Side-chain changes in an antibody against ribosomal protein bS16

The surface covered by this antibody Fv spans strands, loops and helices of bS16, a protein of the bacterial small ribosomal subunit. All structures and binding outcomes here were computed, not measured.

Target sequence: MAVRIRFARHGRKKSPFYRLVVADSRSPRDGKFIELIGTYNPMTDPAELKVNEERALYWLKQGATPSDTARAVLKKTGVWEKFEAEKA

Starting design: VH: QVQLVQSGAEMKKPGSSVKVSCKASGGSVNEFKTDWVRQAPGQGLEWMGGIFLIFDLLKYAEKFQGRLTITADRATNTAYMELSSLRFEDTAIYYCARSDGDDYSEDVFAYWGQGTLVTVSS VL: DIVMTQSPLSLPVTPGEPASISCRSNQSLQDRSGENLLNWYLQRPGQSPQVLIYFVSNRLPGVPDRFSGSGSGTDFTLKISRVEAEDVGVYYCMQSSEYPYTFGPGTKVDIK

The predicted pose of the binder on its target:
């Protein structure tokens, strides 16, 4: 199964709120996802970012591919660096 | 429905700079990644770089590093590219393109601007 | 940089006949999850490019089912089952597996 880590937009048009999700790469349009592993609210100052590190690491180790935005967020939280270190 | 409208054609001399704007109507531009792609006369497409402001994502193709600046203005729903130290080979149509990043991929360019012709001549 | 090639570079076609366009990369476009990050665009004369197919075989809404994509790894194909007049233009494959994103040189489809 091709599994991706990506953001899914949730919330109102003028007040976006994002979910960091694990989803099948071939079914992103129907909004289905396998697991919610974080949230991102860009409307706060500073922006509010929550990532479940344990679940993110689990899925990365299972071969899930983060989108460019998801990878950027995982780097900001230190999860990506931890994944790279544990891979070695 | 998102519509991307770019600034008008530019005539530039070698060594100068050009700034091209890309304004979205409908939807919020700053919630989607904006990429810049150029096409020299009679040639193919060349990706230059992209920005996704709210995720602090900013990428440039290495050949443009140091000459290309991509920015976005959330308040006006406008993305910009500025290319400096222009050369004759920079003559091209410059396109902005957007992905619908929350449904499938940030790298699928679903919406394109009309293109901006930049001509570099002495 | 990933180098993309296409063949043929020029493809004259008779309306109603099939057409096939090959796209090749110099390294695998398959990501860690097994997905191949290869997209197809059409640029009609005088127009901006438009995406037809993402991730090898997924048609965008509004793209006719006469367009189909296939392939994996380094070898990909776009097929048009019955070419129509509106299909004239230049077809580009594009990889997004790593930066910088790169396009193939284009295949010009024209009515002969």

Numbering runs sequentially along each chain, and residues without a heavy-chain or light-chain label are the target's. Each mutant was made from, and compared with, the best design so far, the incumbent. The starting design could not be placed reliably on the target.

Heavy-chain G27E + E31D, both in CDR-H1, improved predicted binding. The shortened heavy-chain D31 formed a salt bridge with R9, hydrogen-bonded to Y18 and lay against P16, while heavy-chain E27 found no lasting partner. An acid suits this basic edge, although the gain belonged to the pair. This mutant became the incumbent.

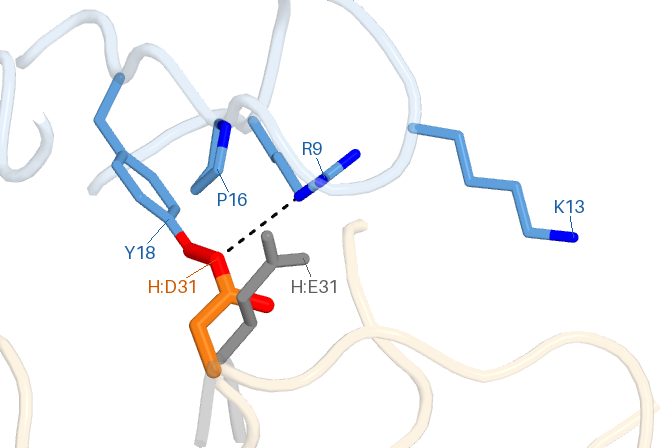
Heavy-chain E31D, with the old side chain in gray, the new one in orange and target R9, K13, P16 and Y18 in blue. The close-ups each come from a single predicted structure, whose polar contacts are dashed; the text counts only contacts that most of the models share.

Applied to the incumbent, light-chain D31N + Y54W was binding-neutral in the model and was not kept. In CDR-L1, the amide gave up the acid's salt bridge to R4 and hydrogen bond to T65. Light-chain E35 picked up R4, and light-chain S33 bonded to T65 and the V3 backbone, which probably compensated. The framework tryptophan only grazed R29.

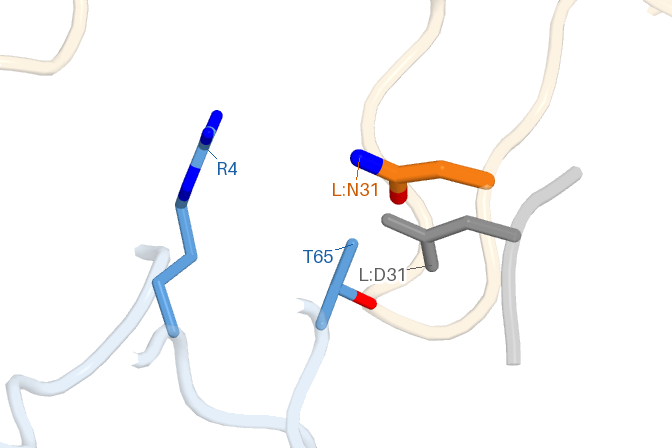
Light-chain D31N beside target R4 and T65.

In predicted binding, heavy-chain F55H + D103Y was a step backward. The CDR-H2 phenylalanine had nestled among F7, Y18, Y40, T69 and V73, a largely hydrophobic patch that a polar histidine would presumably suit less well. The CDR-H3 aspartate had rested against R29, near the like-charged D30. The mutant had no dependable placement, leaving the cause uncertain.

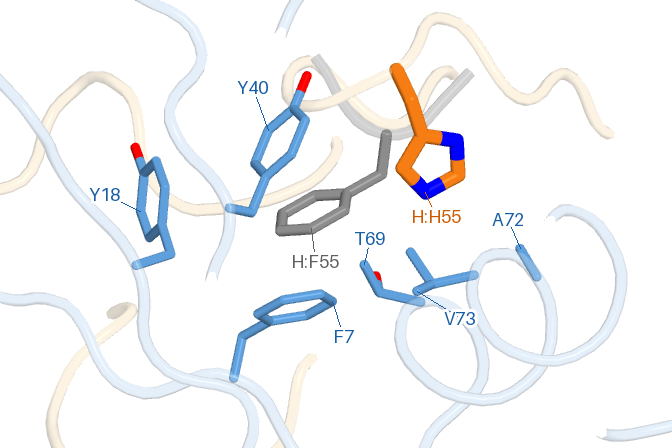
Heavy-chain F55H with target F7, Y18, Y40, T69 and V73.

The verdict on heavy-chain D102E + light-chain R32P was much poorer predicted binding. The CDR-H3 aspartate had touched R9, while the CDR-L1 arginine had hydrogen-bonded to the backbone of L60 and A64 and leaned on G63 and F83. Proline can neither reach that far nor donate those bonds, a plausible explanation, though the mutant's position was unresolved.

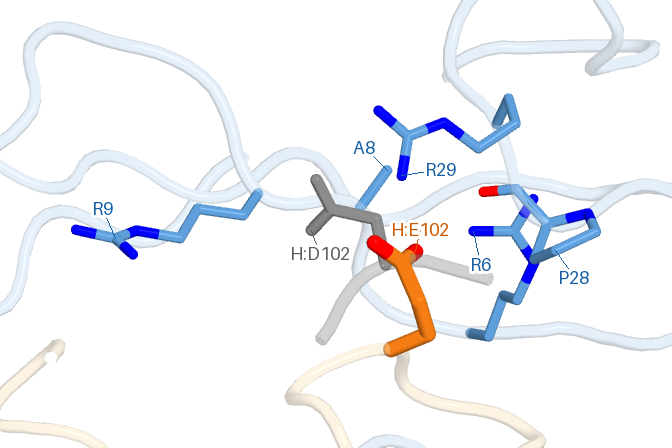
Heavy-chain D102E near target R6, R9 and R29.

Heavy-chain F55M + light-chain Y101R left computed binding about level, and the incumbent stayed. Methionine exchanged the aromatic neighbours for A72 and K76, retaining V73. In CDR-L3, arginine turned a hydrogen bond with D68 into a salt bridge. Heavy-chain D107 gained a salt bridge to R4, but heavy-chain D31 lost its own to R9, so gains and losses seemingly cancelled.

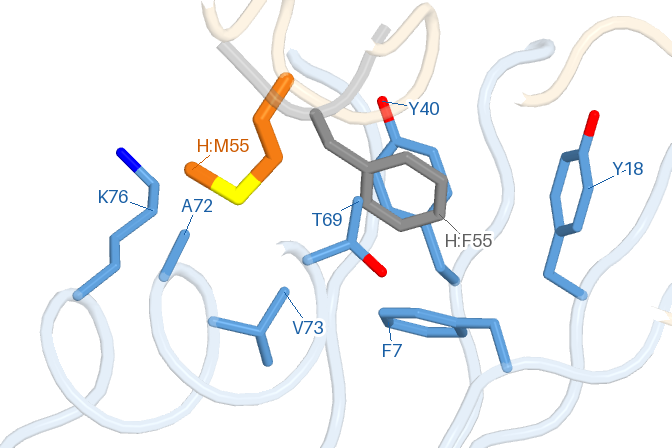
Heavy-chain F55M among target F7, Y18, Y40, A72, V73 and K76.

At the same positions, heavy-chain F55I + light-chain Y101H set predicted binding back, and no trustworthy complex emerged. Hydrophobicity at heavy-chain 55 was apparently not sufficient: branched isoleucine may fit less readily than flexible methionine or a flat phenyl ring. Equally, histidine may have served D68 less well than tyrosine or arginine.

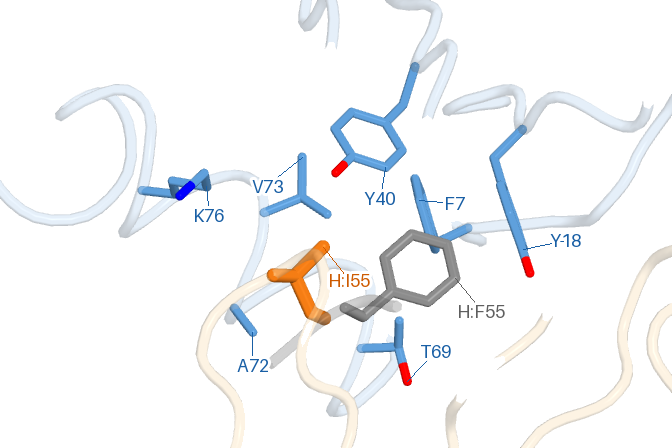
Heavy-chain F55I with target F7, Y18, Y40, T69 and V73.

The bottom line on heavy-chain S105N + light-chain P61K was predicted binding essentially unaffected, so neither was retained. The CDR-H3 serine had brushed R4, and asparagine merely brushed R4 and S25. In CDR-L2, lysine replaced an unengaged proline and brought positive charge near R29, with no evident net cost.

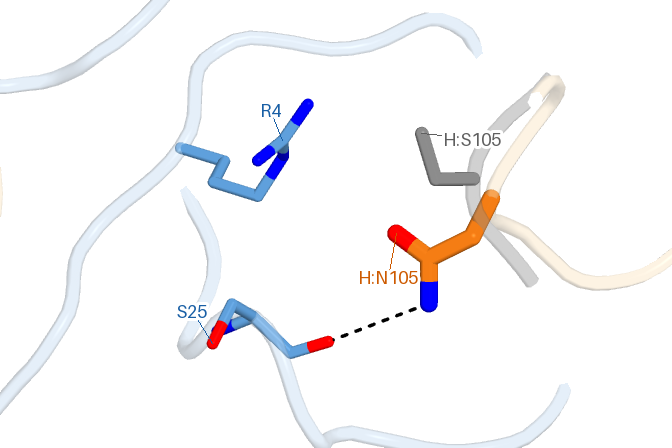
Heavy-chain S105N near target R4 and S25.

Applied to the incumbent, heavy-chain Y104H + light-chain Y99E also came out neutral in the calculation and was set aside. The CDR-H3 ring moved from R29 to S25 and R26, hydrogen-bonding to the S25 backbone. In CDR-L3, a tyrosine that had bonded to D68 became an acid facing an acid. A new salt bridge from heavy-chain K59 to D68 may have offset that repulsion.

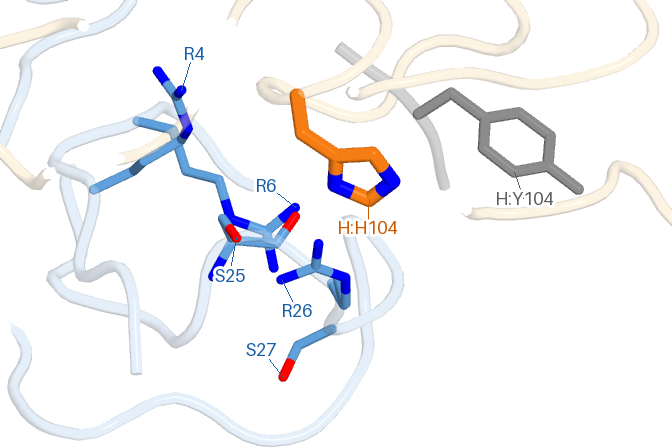
Heavy-chain Y104H near target S25 and R26, with the old binder laid onto the new pose.

In predicted binding, heavy-chain I54L + light-chain N58M was a large improvement. The CDR-H2 leucine kept the backbone hydrogen bond to Y40 and the contact with P42, while leaving Y18. In CDR-L2, methionine lay against R26, whose long aliphatic stem suits a nonpolar partner; asparagine had made no stable contact. Light-chain E35 also gained a salt bridge to R26, light-chain F55 met S25, and heavy-chain R74 reached M43. Neither change was tested alone, and both passed into the new incumbent.

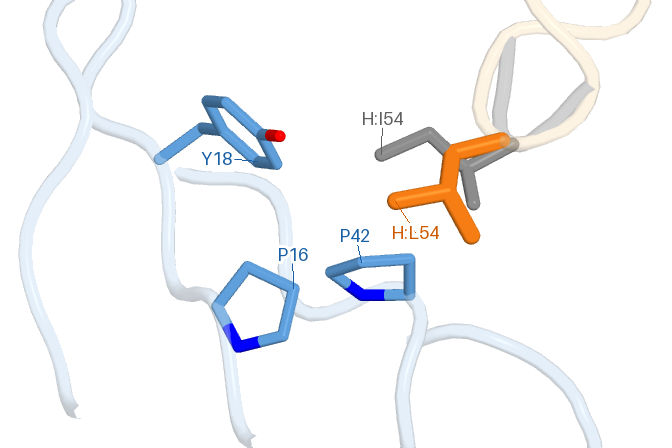
Heavy-chain I54L beside target P16, Y18 and P42.

Light-chain Y54G + F55D gave far poorer predicted binding. The framework tyrosine had not engaged the target, but the CDR-L2 phenylalanine had covered R4, S25 and R26, with a backbone hydrogen bond to R26. Aspartate held none of them despite its complementary charge, and light-chain E35 and M58 also let go of R26. Losing adjacent rings probably undermined this whole corner.

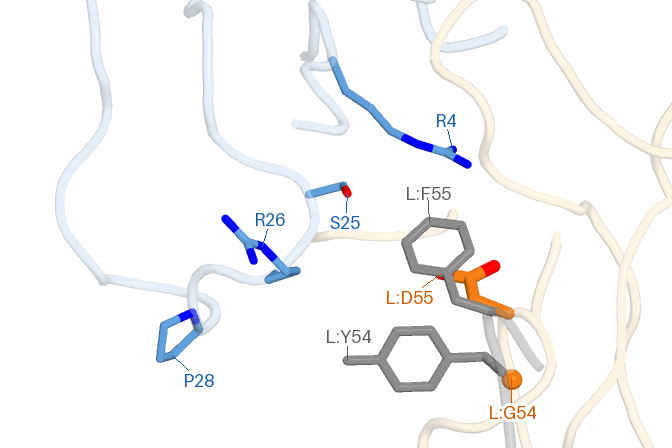
Light-chain F55D and Y54G near target R4, S25 and R26.

Applied to the incumbent, heavy-chain D107I + light-chain L37Y favored binding in the model, and both were carried forward. In CDR-L1, leucine had scarcely reached R4, whereas tyrosine lay against it and hydrogen-bonded to it, though light-chain D31 lost its R4 salt bridge. Heavy-chain 107, in CDR-H3, had no persistent contact before or after, so any contribution was presumably indirect. Heavy-chain V29 settled against R9 and K13, and heavy-chain N30 against K14, while heavy-chain R74 left M43.

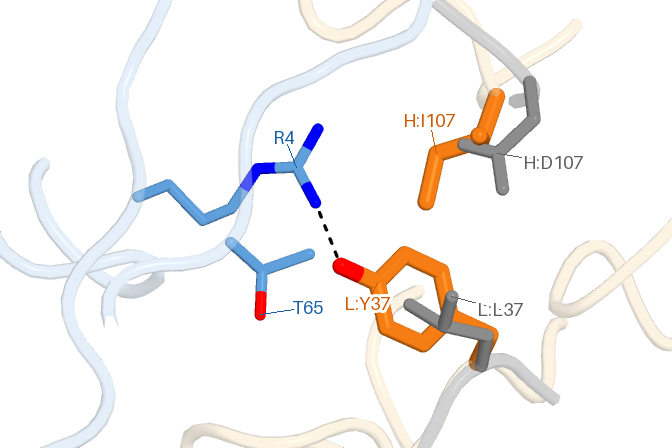
Light-chain L37Y and heavy-chain D107I, with target R4 and T65.

For predicted binding, heavy-chain E27G + N30F was a long step backward. The glutamate had only skimmed K13, but the asparagine had paired backbone to backbone with K13 and touched K14. Phenylalanine merely grazed P42, glycine touched nothing, and heavy-chain V29 and D31 lost close contacts with R9. CDR-H1 appeared to have slipped from the basic edge.

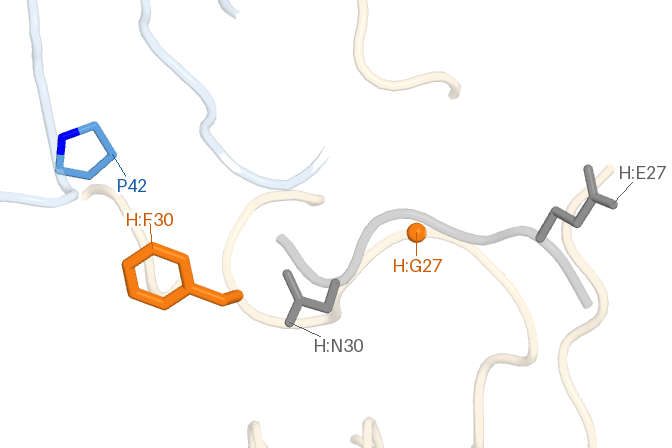
Heavy-chain N30F and E27G with target P42, the old binder laid onto the new pose.

Heavy-chain E27G + L54A likewise weakened predicted binding sharply. Alanine preserved the Y40 backbone bond and P42 contact, so lost contacts there did not explain it. Heavy-chain V29 and N30 again lost their hold on R9, K13 and K14. Both mutants restoring the glycine thus loosened CDR-H1, suggesting that glutamate supported the loop, although it was never isolated.

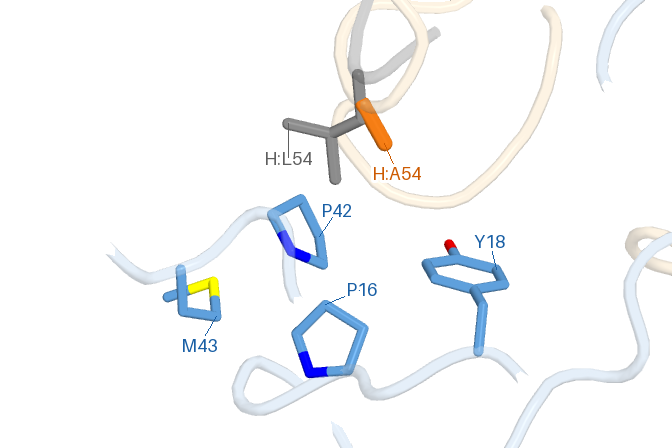
Heavy-chain L54A near target P16, Y18, P42 and M43.

Heavy-chain E106Q + light-chain S57I strongly disfavored binding in the calculation. Despite the nearby D68 charge, the CDR-H3 glutamate had hydrogen-bonded to S67, T69 and the backbone of D68 and T69, much as a carboxylate caps the start of a helix. Glutamine kept none of this. In CDR-L2, isoleucine forfeited serine's hydrogen bond to R26, and the light-chain F55 backbone bond went too. A new salt bridge from heavy-chain D102 to R29 did not make up the difference.

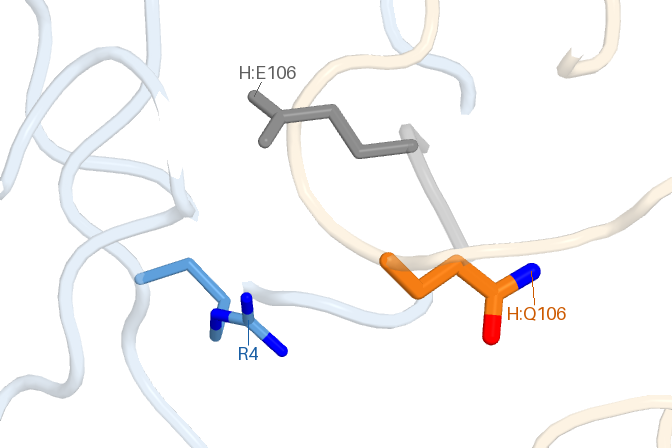
Heavy-chain E106Q and target R4, with the old binder laid onto the new pose.

In modelled binding, heavy-chain E106Y + light-chain F55P fell far behind the incumbent and could not be positioned with confidence. Tyrosine removed the same carboxylate, while proline removed the ring against S25 and probably disturbed the backbone bond to R26. Either could have accounted for the loss.

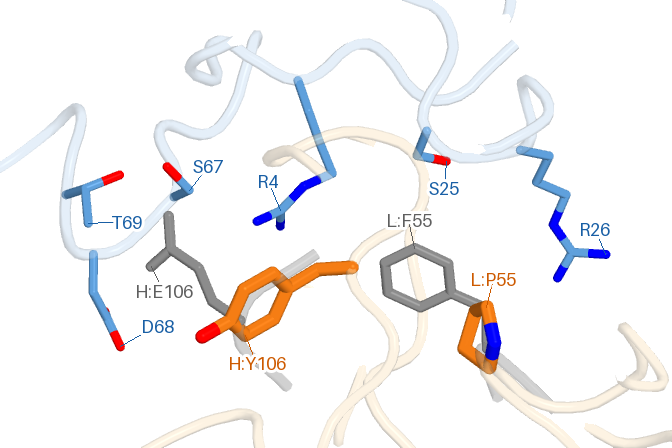
Heavy-chain E106Y and light-chain F55P laid onto the earlier design's pose, with target S25, R26, S67, D68 and T69.

The verdict on heavy-chain D103S + light-chain Y37D was much poorer predicted binding. The CDR-H3 aspartate had by now formed a salt bridge with R29; serine only brushed P28. The new light-chain aspartate formed a salt bridge with R4, as did light-chain D31 and heavy-chain E106, yet heavy-chain V29 and D31 lost contacts along the basic edge. Gathering acids around R4 apparently could not replace what was given up.

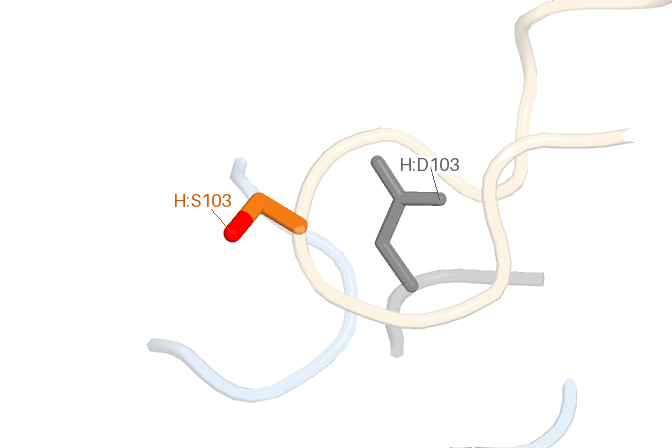
Heavy-chain D103S, with the old binder laid onto the new pose and no target residue close enough to draw.

The best design overall carried heavy-chain G27E + E31D + I54L + D107I and light-chain L37Y + N58M. It had a confidently modelled interface and was predicted to bind far better than the start.

Final design: VH: QVQLVQSGAEMKKPGSSVKVSCKASGESVNDFKTDWVRQAPGQGLEWMGGIFLLFDLLKYAEKFQGRLTITADRATNTAYMELSSLRFEDTAIYYCARSDGDDYSEIVFAYWGQGTLVTVSS VL: DIVMTQSPLSLPVTPGEPASISCRSNQSLQDRSGENYLNWYLQRPGQSPQVLIYFVSMRLPGVPDRFSGSGSGTDFTLKISRVEAEDVGVYYCMQSSEYPYTFGPGTKVDIK

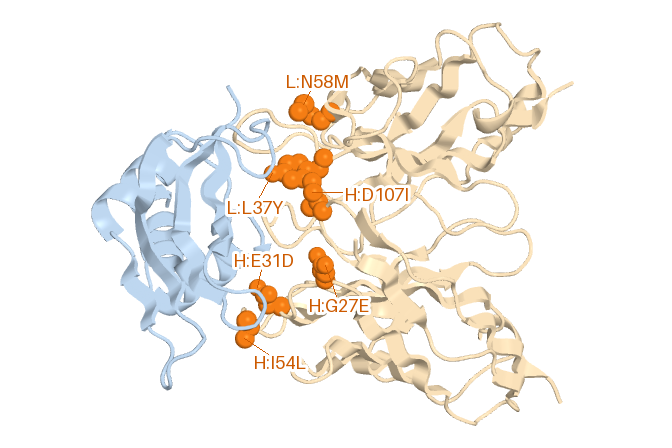
The final complex, with the target in pale blue, the binder in pale orange and side chains differing from the start as orange spheres.

The predictions favor well-placed acids: heavy-chain D31 against R9, heavy-chain D103 against R29 and heavy-chain E106 at S67 to T69. They favor a nonpolar side chain at heavy-chain 55 for the patch around F7, Y40 and V73, with phenylalanine retained and methionine tolerated in one pairing. Heavy-chain E27 and N30 appear to suit the K13 loop, and heavy-chain L54 suits P42. Around R4, S25 and R26, the preferred mixture is aromatic light-chain Y37 and F55, nonpolar light-chain M58 and the hydroxyl of light-chain S57, while light-chain R32 reaches the backbone of L60 and A64. With the caveat that every change came paired, the predictions argue against glycine at heavy-chain 27, proline at contacting positions, removing the heavy-chain 106 carboxylate, and trading light-chain Y37 or F55 for an acid simply because arginine lies opposite.